The target is a bacterial hemerythrin-like domain-containing protein.

Target sequence: MLAQEFTQLFREEHRQVRDLLLDLQQAFERRDNTQAQQIVQRIAELTGPHFRYEEESVYPALIGIFGEEYVSKLLSDHDRVIASARRLVALAQTNPLGEAEVQEARALIRSVLPHVSDCDGLSIMVERLPEEQVSGILATRAHALSEGIDLMRWASEVRQRRVN

Starting minibinder sequence: SSELIREFIEDVREYVQNTREMIDKLIQQLQEKIEEFKRNGDSSDLKEIIQLFIALIKLIQHFFENLVDMLIEFIEELERERRRRQ

Backbone model:
Amino acid sequence: MLAQEFTQLFREEHRQVRDLLLDLQQAFERRDNTQAQQIVQRIAELTGPHFRYEEESVYPALIGIFGEEYVSKLLSDHDRVIASARRLVALAQTNPLGEAEVQEARALIRSVLPHVSDCDGLSIMVERLPEEQVSGILATRAHALSEGIDLMRWASEVRQRRVN
Amino acid sequence: SSELIREFIEDVREYVQNTREMIDKLIQQLQEKIEEFKRNGDSSDLKEIIQLFIALIKLIQHFFENLVDMLIEFIEELERERRRRQ
């Protein structure tokens, strides 16, 4: 079933991101800049295509179920995650890592983890969509993955962030 | 360690609140479909009502699964903090 296929892929991607965020926290706690840089890059590589197909297909399809206000909240969560990811990249490049940098990284990672858990349940709602919509979501996912644009690059290209 | 406990409680509260919003939307859809069935008696409405109820059960199950994962991570963080104190 297409919906079950999507649910498996969607939840696996969230599990991978959650595991990497926890690994990233440990890398910062060990003050291992090399590992932190590698892990944050891997997170950006996973979340770029994932955020893209969510915003281009999953979230629009869910407006009929949740309404625009709820979807707008999900998009705001994405903005917050993007900002946190940018800061985590910068912290991973700060050498040596001091206690202040480790605590900031920990706080940023903690702020992102609930979003991963909250969004994981959305696959249950996708199971209620018509098969042609699920097929369209899977096609959009495949395209996003084939282009492979990481989160930092994707956010810069498509999201016009307001000046501070 | 009291900071870790406070942070965990805040994480759980946020997760509960966000999950409640999803549940409320499903309940609203269920109520709307029940009203449609009452008006029209269409058997396709009954099928959709059953599907919405199944989705609600799945969401509640998923909520508890994730809550257990959060608890396990919290316990592992307490263990890491204990080791750092040595």
């Amino acid at each position: 079933m297409l919906a079950q296929e999507f649910t498996q892929l969607f939840r696996e991607e969230h599990r991978q991101v959650r595991d990497l965020l926890l690994d990233l926290q440990q890398a910062f706690e060990r003050r291992d800049n090399t590992q932190a840089q590698q892990i944050v890059q891997r997170i950006a590589e996973l979340t770029g295509p994932h955020f893209r197909y969510e915003e281009e297909s999953v979230y629009p399809a869910l407006i009929g179920i949740f309404g625009e206000e709820y979807v707008s909240k999900l998009l705001s969560d994405h903005d917050r995650v993007i900002a946190s990811a940018r800061r985590l990249v910068a912290l991973a490049q700060t050498n040596p890592l001091g206690e202040a940098e480790v605590q900031e990284a920990r706080a940023l990672i903690r702020s992102v983890l609930p979003h991963v858990s909250d969004c994981d349940g959305l696959s249950i709602m996708v199971e209620r969509l018509p098969e042609e919509q699920v097929s369209g979501i899977l096609a959009t996912r495949a395209h996003a993955l084939s282009e492979g644009i990481d989160l930092m690059r994707w956010a810069s290209e498509v999201r016009q962030r307001r000046v501070n | 360690s009291s900071e870790l406990i406070r942070e965990f409680i805040e994480d759980v509260r946020e997760y509960v609140q966000n999950t409640r919003e999803m549940i409320d939307k499903l309940i609203q859809q269920l109520q709307e479909k029940i009203e449609e069935f009452k008006r029209n008696g269409d058997s396709s409405d009954l099928k959709e009502i059953i599907q919405l109820f199944i989705a609600l059960i799945k969401l509640i199950q998923h909520f508890f699964e994730n809550l257990v994962d959060m608890l396990i991570e919290f316990i592992e963080e307490l263990e890491r903090e204990r080791r750092r104190r040595q």

All structures and binding changes here were predicted by computer, and none was measured in the lab.

## Variant 1: the second helix

Binding after L52Q+L59S+H62Y+R84Y was predicted to fall sharply, and the starting design remained the running best. Binder Leu52 had packed against target Arg128, and Leu59 against target Ile124. Binder His62 had touched target Arg11 and Ile124 and hydrogen-bonded to Asp120, while binder Arg84 had paired with target Glu29. Replacing two leucines with polar residues may have removed useful nonpolar surface, but the variant could not be placed reliably on the target, so its contacts offered no explanation.

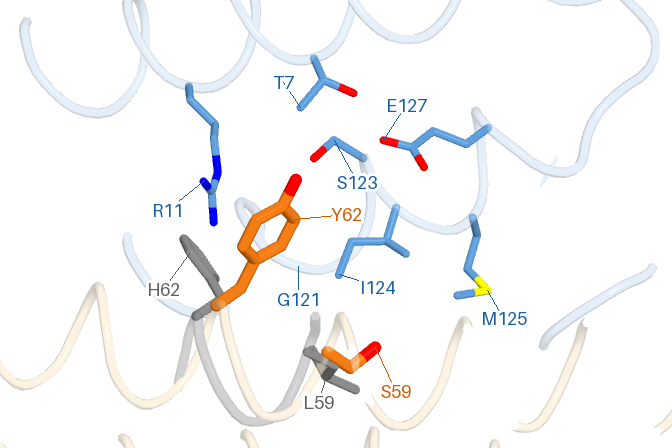
H62Y and L59S near target Arg11, Gly121 and Ile124, with old side chains gray, new ones orange and target residues blue. Here and below, any dashes link polar atoms that lie close in one sampled model; some don't hold up in repeat predictions, and the text doesn't count them.

## Variant 2: both helices

Next to the running best, the E10W+E21Q+L52A+R80K variant was predicted to bind about equally well and was not kept. Binder position 10 made no steady contact as either residue. Gln21 traded a salt bridge with target Lys73 for packing on target Tyr70, Ala52 only grazed target Arg128, and Lys80 preserved the salt bridge to target Glu29. The binder thus seemed able to do without Leu52.

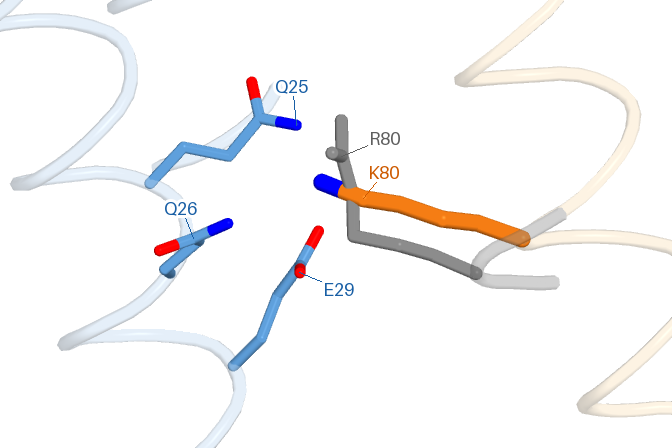
R80K beside target Gln25, Gln26 and Glu29.

## Variant 3: position 29

The complex with the Q29Y variant was predicted to be tighter, making this the running best. Binder Gln29 had packed on target Ile65 and hydrogen-bonded to its backbone. Tyrosine gave up the bond but kept the packing, and binder Gln51 came into contact with target Arg128. A broad aromatic ring probably covered the nonpolar isoleucine better than an amide had.

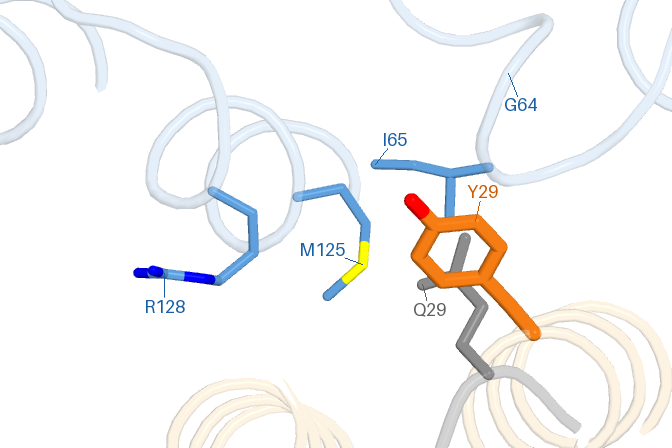
Q29Y with target Gly64, Ile65, Met125 and Arg128.

## Variant 4: position 51

Carrying Q51D, the binder was expected to be about as strong as the running best, so Gln51 stayed. Aspartate kept the packing on target Arg128 and added a salt bridge. The new pair may have gained little because both charges had to give up favorable contact with water.

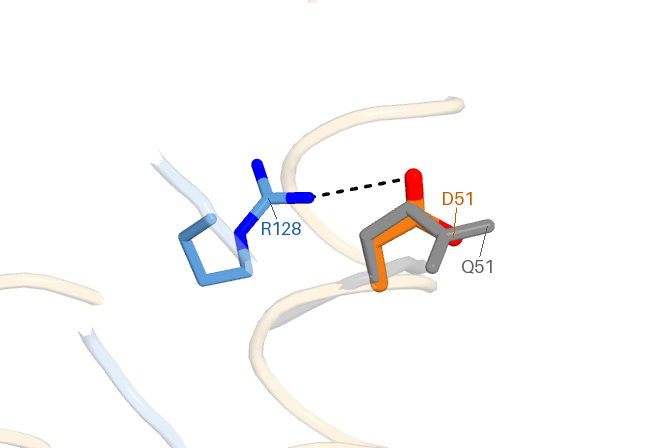
Q51D beside target Arg128.

## Variant 5: position 21

Predicted binding after E21D was essentially unchanged, and the substitution was dropped. Binder Glu21 had packed on target Tyr70 and Lys73 and formed a salt bridge with the lysine. Aspartate, one methylene shorter, scarcely reached either, suggesting that these contacts contributed little.

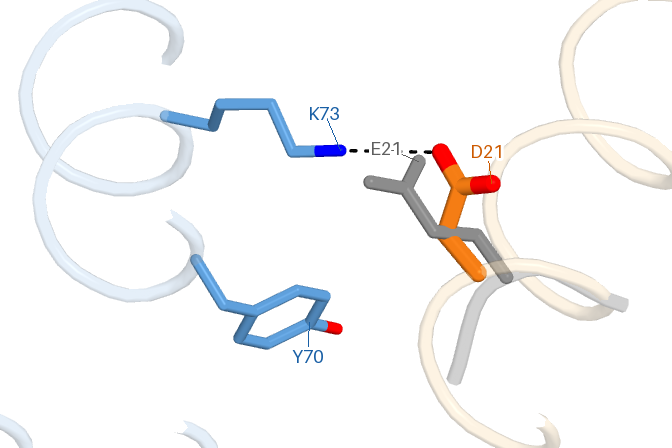
E21D near target Tyr70 and Lys73.

## Variant 6: position 18

Next to the running best, the N18L variant was predicted to bind better, and it took over. Binder Asn18, in the middle of the first helix, had packed on and hydrogen-bonded to target Asp118. Leucine lost that bond but spread across target Pro114, His115 and Asp118. Nearby, binder Glu14 gained a hydrogen bond to target His115, and binder Thr19 and Met22 settled against target Asp118. I read this as a site where nonpolar bulk against the proline and histidine rings was worth more than one hydrogen bond.

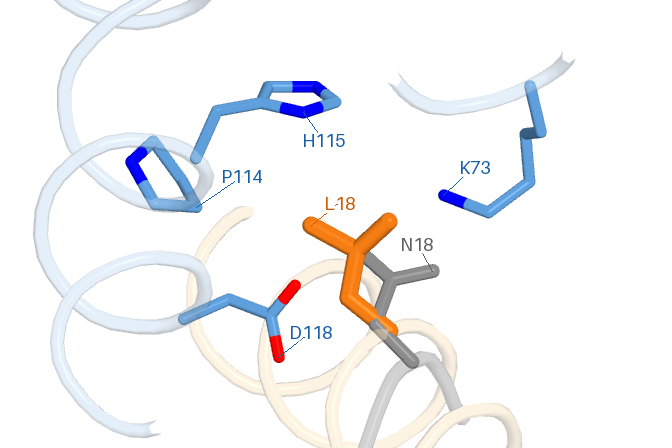
N18L with target Pro114, His115 and Asp118.

## Variant 7: position 62

The complex with the H62N variant was modelled as about as tight as the running best, which kept His62. That histidine had packed on target Arg11, Asp120 and Ile124 and hydrogen-bonded to the aspartate. The smaller asparagine only brushed this patch, while binder Tyr15 gained packing on target Asp118 and binder Met22 on target Gly121. For all its contacts, the histidine appeared replaceable.

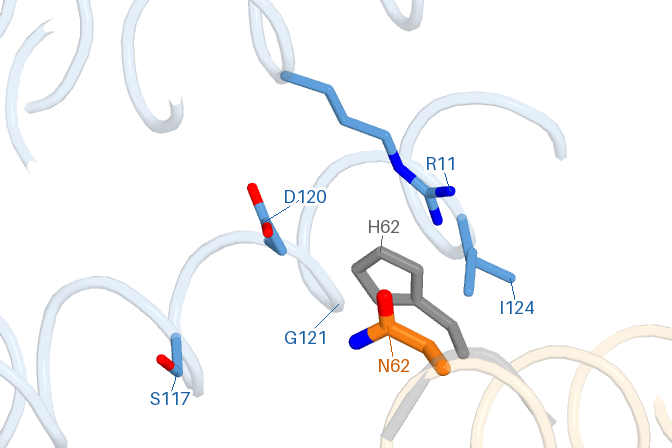
H62N near target Arg11, Asp120 and Ile124.

## Variant 8: positions 7, 18, 22 and 62

Carrying E7D+L18N+M22K+H62N, the binder was predicted to be weaker than the running best and was discarded. Asp7 lost the salt bridge to target Arg106, and Asn18 lost the packing on target Pro114 and His115. Lys22 still touched target Phe66 and Tyr70 and formed a salt bridge with Asp118, but lacked methionine's contact with target Leu122. Asn62 retained the hydrogen bond to target Asp120. Undoing the earlier gain at position 18 probably hurt, and a charge beside aromatic rings may have too, though the effects could not be separated.

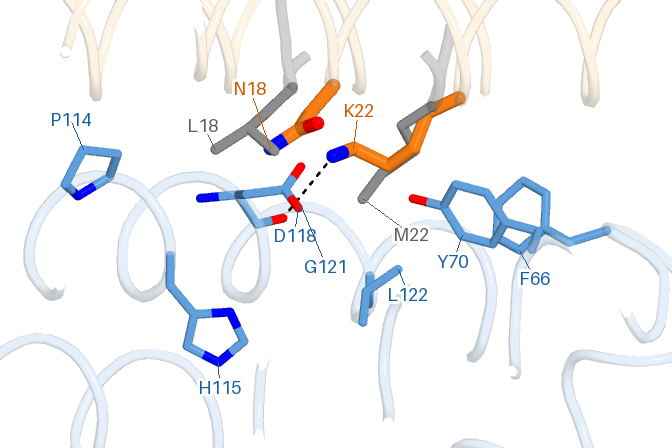
M22K and L18N with target Phe66, Tyr70, Pro114, His115, Asp118 and Leu122.

## Variant 9: positions 15, 26, 58 and 73

Binding after Y15F+L26V+K58E+E73R was predicted to improve, and all four substitutions entered the running best. Binder Phe15 kept tyrosine's packing on target Ser117 and added Asp118. Val26 touched target Phe66 as well as the Met125 that leucine had contacted. Glu58 still lay against target Ile124, but its salt bridge was now to target Arg128, and lysine's former partner, Glu127, became a like-charged neighbor. Binder Arg73 kept the packing on target Leu22 while approaching the positive Arg18. Elsewhere, binder Thr19 gained a hydrogen bond to target Asp118. Better packing along the first helix may have outweighed the two repulsions, but no single substitution could be credited.

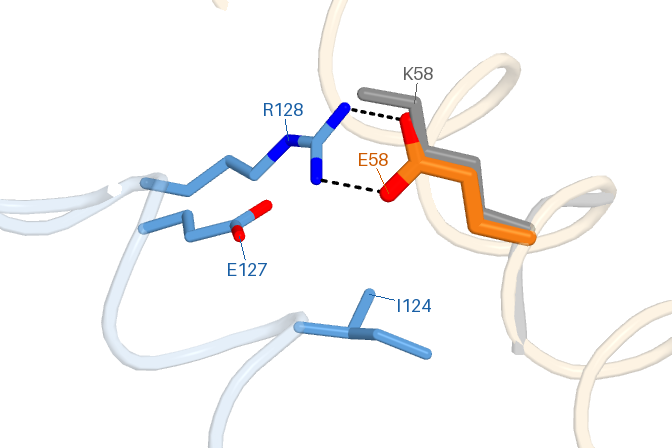
K58E with target Ile124, Glu127 and Arg128.

## Variant 10: positions 11, 22, 51 and 80

Next to the running best, the D11H+M22L+Q51N+R80N variant was predicted to bind worse and was set aside. His11 exchanged the salt bridge to target Arg110 for packing on target Pro114. Leu22 touched target Phe66 and Tyr70 but missed Asp118 and Leu122, which the longer methionine had reached. Asn51 lost the hydrogen bond to target Arg128, and Asn80 lost contact with target Gln26. Binder Glu7 and Glu10 also each lost a bond to target Arg110, so weaker pairing there and poorer filling at position 22 were both plausible causes.

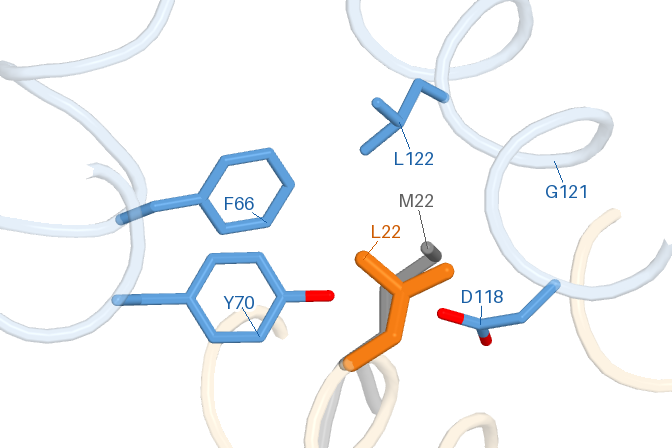
M22L with target Phe66, Tyr70, Asp118 and Leu122.

## Variant 11: the first helix

The complex with the E7D+D11E+T19S+K25Y variant was predicted to be about as tight as the running best, and nothing was carried forward. Asp7 lost its salt bridge to target Arg106, whereas Glu11 held target Arg110 and reached Leu113 and Pro114. Ser19 kept only the backbone hydrogen bond to target Asp118. Tyr25 packed on target Phe66 and Tyr70, just as the lysine had. Small gains and losses may have cancelled.

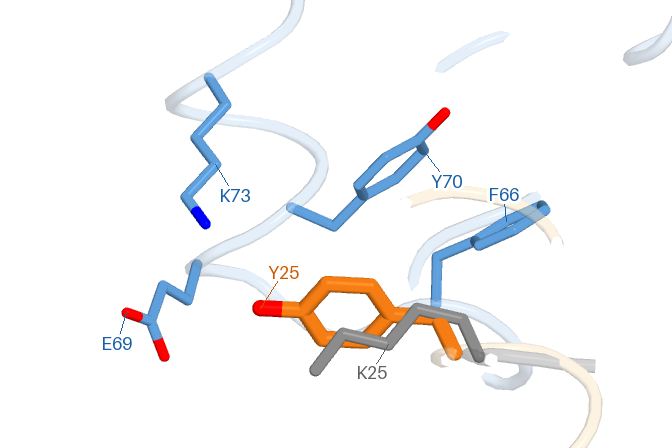
K25Y beside target Phe66 and Tyr70.

## Variant 12: position 11

Carrying D11E alone, the binder was expected to be much like the running best, so Asp11 stayed. Glutamate again kept the salt bridge to target Arg110 and added packing on target Leu113 and Pro114. Binder Glu7 gained a salt bridge to that arginine as binder Glu10 lost one, suggesting that the neighboring acids could stand in for one another.

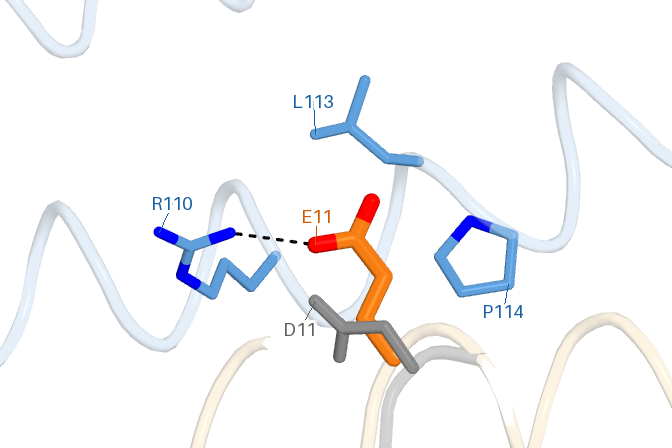
D11E with target Arg110, Leu113 and Pro114.

## Variant 13: position 77

Modelled binding after E77D was about the same, and Glu77 was retained. This binder glutamate had hydrogen-bonded to target Gln25 and paired with Arg106, while sitting close to the negative Glu29. The shorter aspartate made no steady contact. Either those bonds were worth little or relief of the repulsion offset their loss.

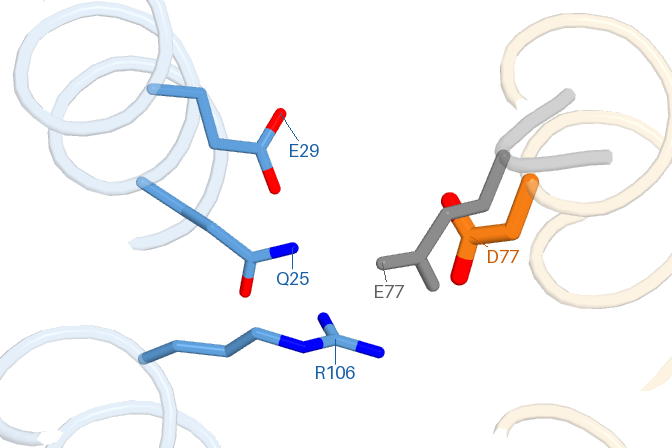
E77D near target Gln25, Glu29 and Arg106.

## Variant 14: positions 4, 54, 73 and 84

Next to the running best, the L4E+I54V+R73F+R84Q variant was predicted to bind worse and was not adopted. Binder positions 4 and 54 only grazed target Arg106 and Arg128, respectively, before and after. Phe73 kept the packing on target Leu22 and removed the repulsion with Arg18. Gln84 lost the salt bridge to target Glu29, and binder Glu77 lost its own to target Arg106. The Glu77 bridge had already seemed dispensable, leaving the loss of Arg84 a reasonable but unproven suspect.

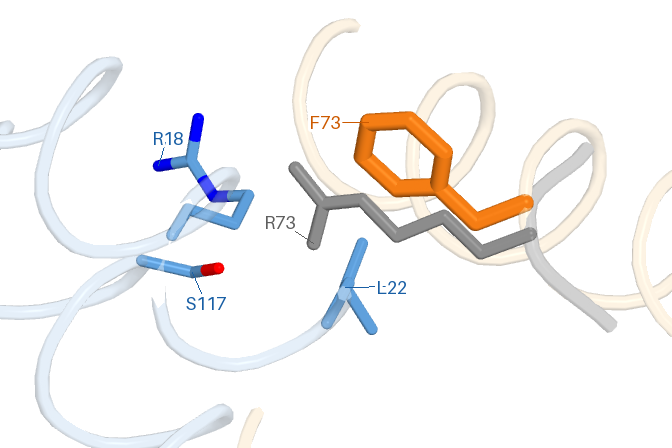
R73F with target Arg18, Leu22 and Ser117.

## Variant 15: position 7

The complex with the E7D variant was computed to be about as tight as the running best, which kept Glu7. Glutamate had paired with target Arg106 and packed on Arg110. Aspartate formed salt bridges with both, while binder Glu10 lost its bridge to target Arg110. The charges seemed to have changed partners without net benefit.

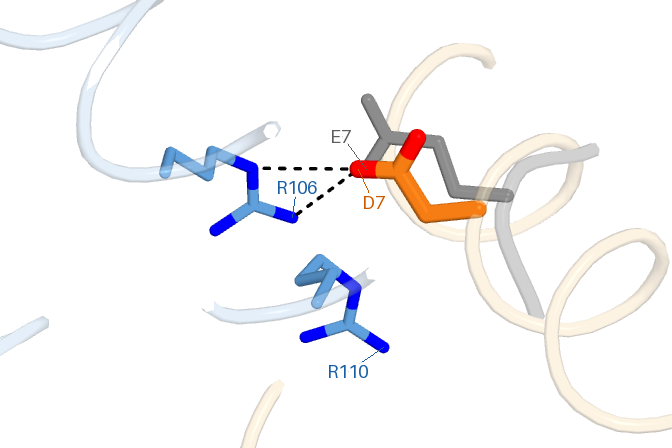
E7D with target Arg106 and Arg110.

## Variant 16: position 73

Carrying R73E, the binder was predicted to be about as strong as the running best, and Arg73 stayed. Restoring the original glutamate removed the repulsion with target Arg18 and preserved the packing on target Leu22. Charge apparently mattered little here, which suggested that the gain in variant 9 had come from among its other three substitutions.

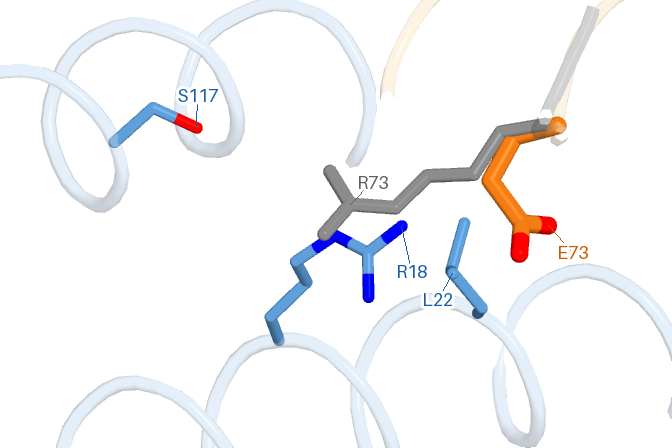
R73E with target Arg18, Leu22 and Ser117.

## Variant 17: position 21

Predicted binding after E21M hardly moved, and the substitution was not kept. Methionine replaced binder Glu21's salt bridge to target Lys73 with packing against the same lysine, a further sign that this position did not need a charge.

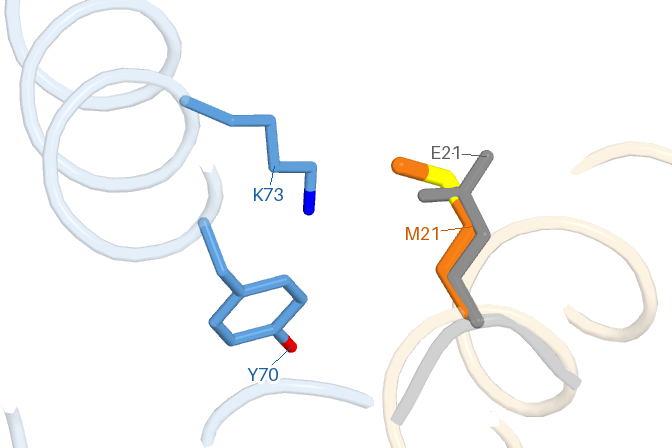
E21M near target Tyr70 and Lys73.

## Variant 18: position 21

Next to the running best, the E21D variant was predicted to bind about equally well, so Glu21 remained. Unlike in variant 5, aspartate kept the salt bridge to target Lys73. The outcome was the same with or without the bridge, implying that it added little.

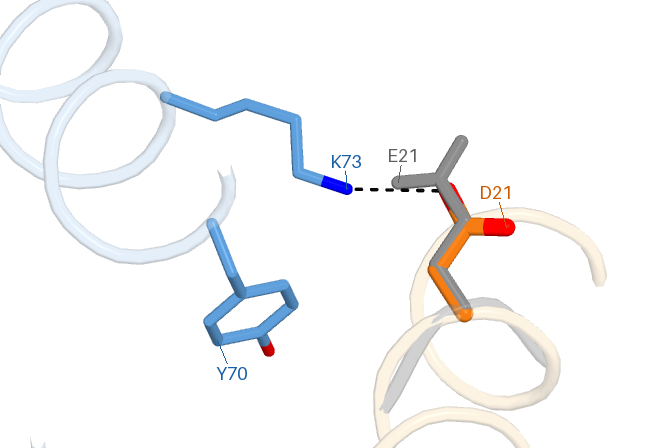
E21D with target Tyr70 and Lys73.

## What the predictions favor

The best design overall was variant 9, which differed from the start by Y15F+N18L+L26V+Q29Y+K58E+E73R. It had a confidently modelled interface and was predicted to bind far better than the starting design.

Final sequence: SSELIREFIEDVREFVQLTREMIDKVIQYLQEKIEEFKRNGDSSDLKEIIQLFIALIELIQHFFENLVDMLIRFIEELERERRRRQ

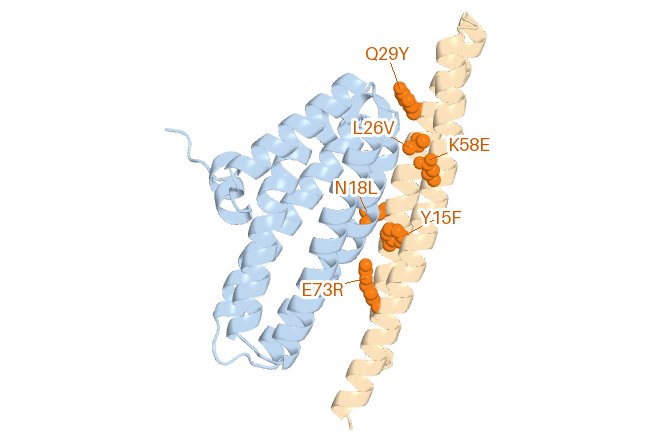
The whole final complex, with the target pale blue, the binder pale orange and side chains that differ from the start as orange spheres.

The predictions chiefly favored nonpolar packing along the binder's first helix. The clearest cases, each tested alone, were leucine at 18 against target Pro114, His115 and Asp118, and tyrosine at 29 against target Gly64 and Ile65. Both won despite giving up a hydrogen bond. Between them, Met22 reached target Phe66, Asp118 and Leu122, and both variants that replaced it were predicted to be weaker, though each carried other changes. Phe15 against target Ser117 and Asp118, Val26 against target Phe66 and Met125, and Glu58 beside target Arg128 were favored only as part of a group.

Around that core, the models supported acids at binder positions 7 and 11 facing target Arg106 and Arg110, with either aspartate or glutamate serving. On the second helix, Leu59 against target Ile124 and Arg84 opposite target Glu29 seemed worth keeping, though neither was tested alone. Binder positions 21, 51, 62, 73 and 77 tolerated the single substitutions tried.

The predictions argued against returning to small amides at 18 or 29, putting a charged or shorter side chain at 22, or remodelling the second helix's contact face with polar residues in place of its leucines. They gave little reason to chase extra salt bridges, since no single substitution that added one improved predicted binding.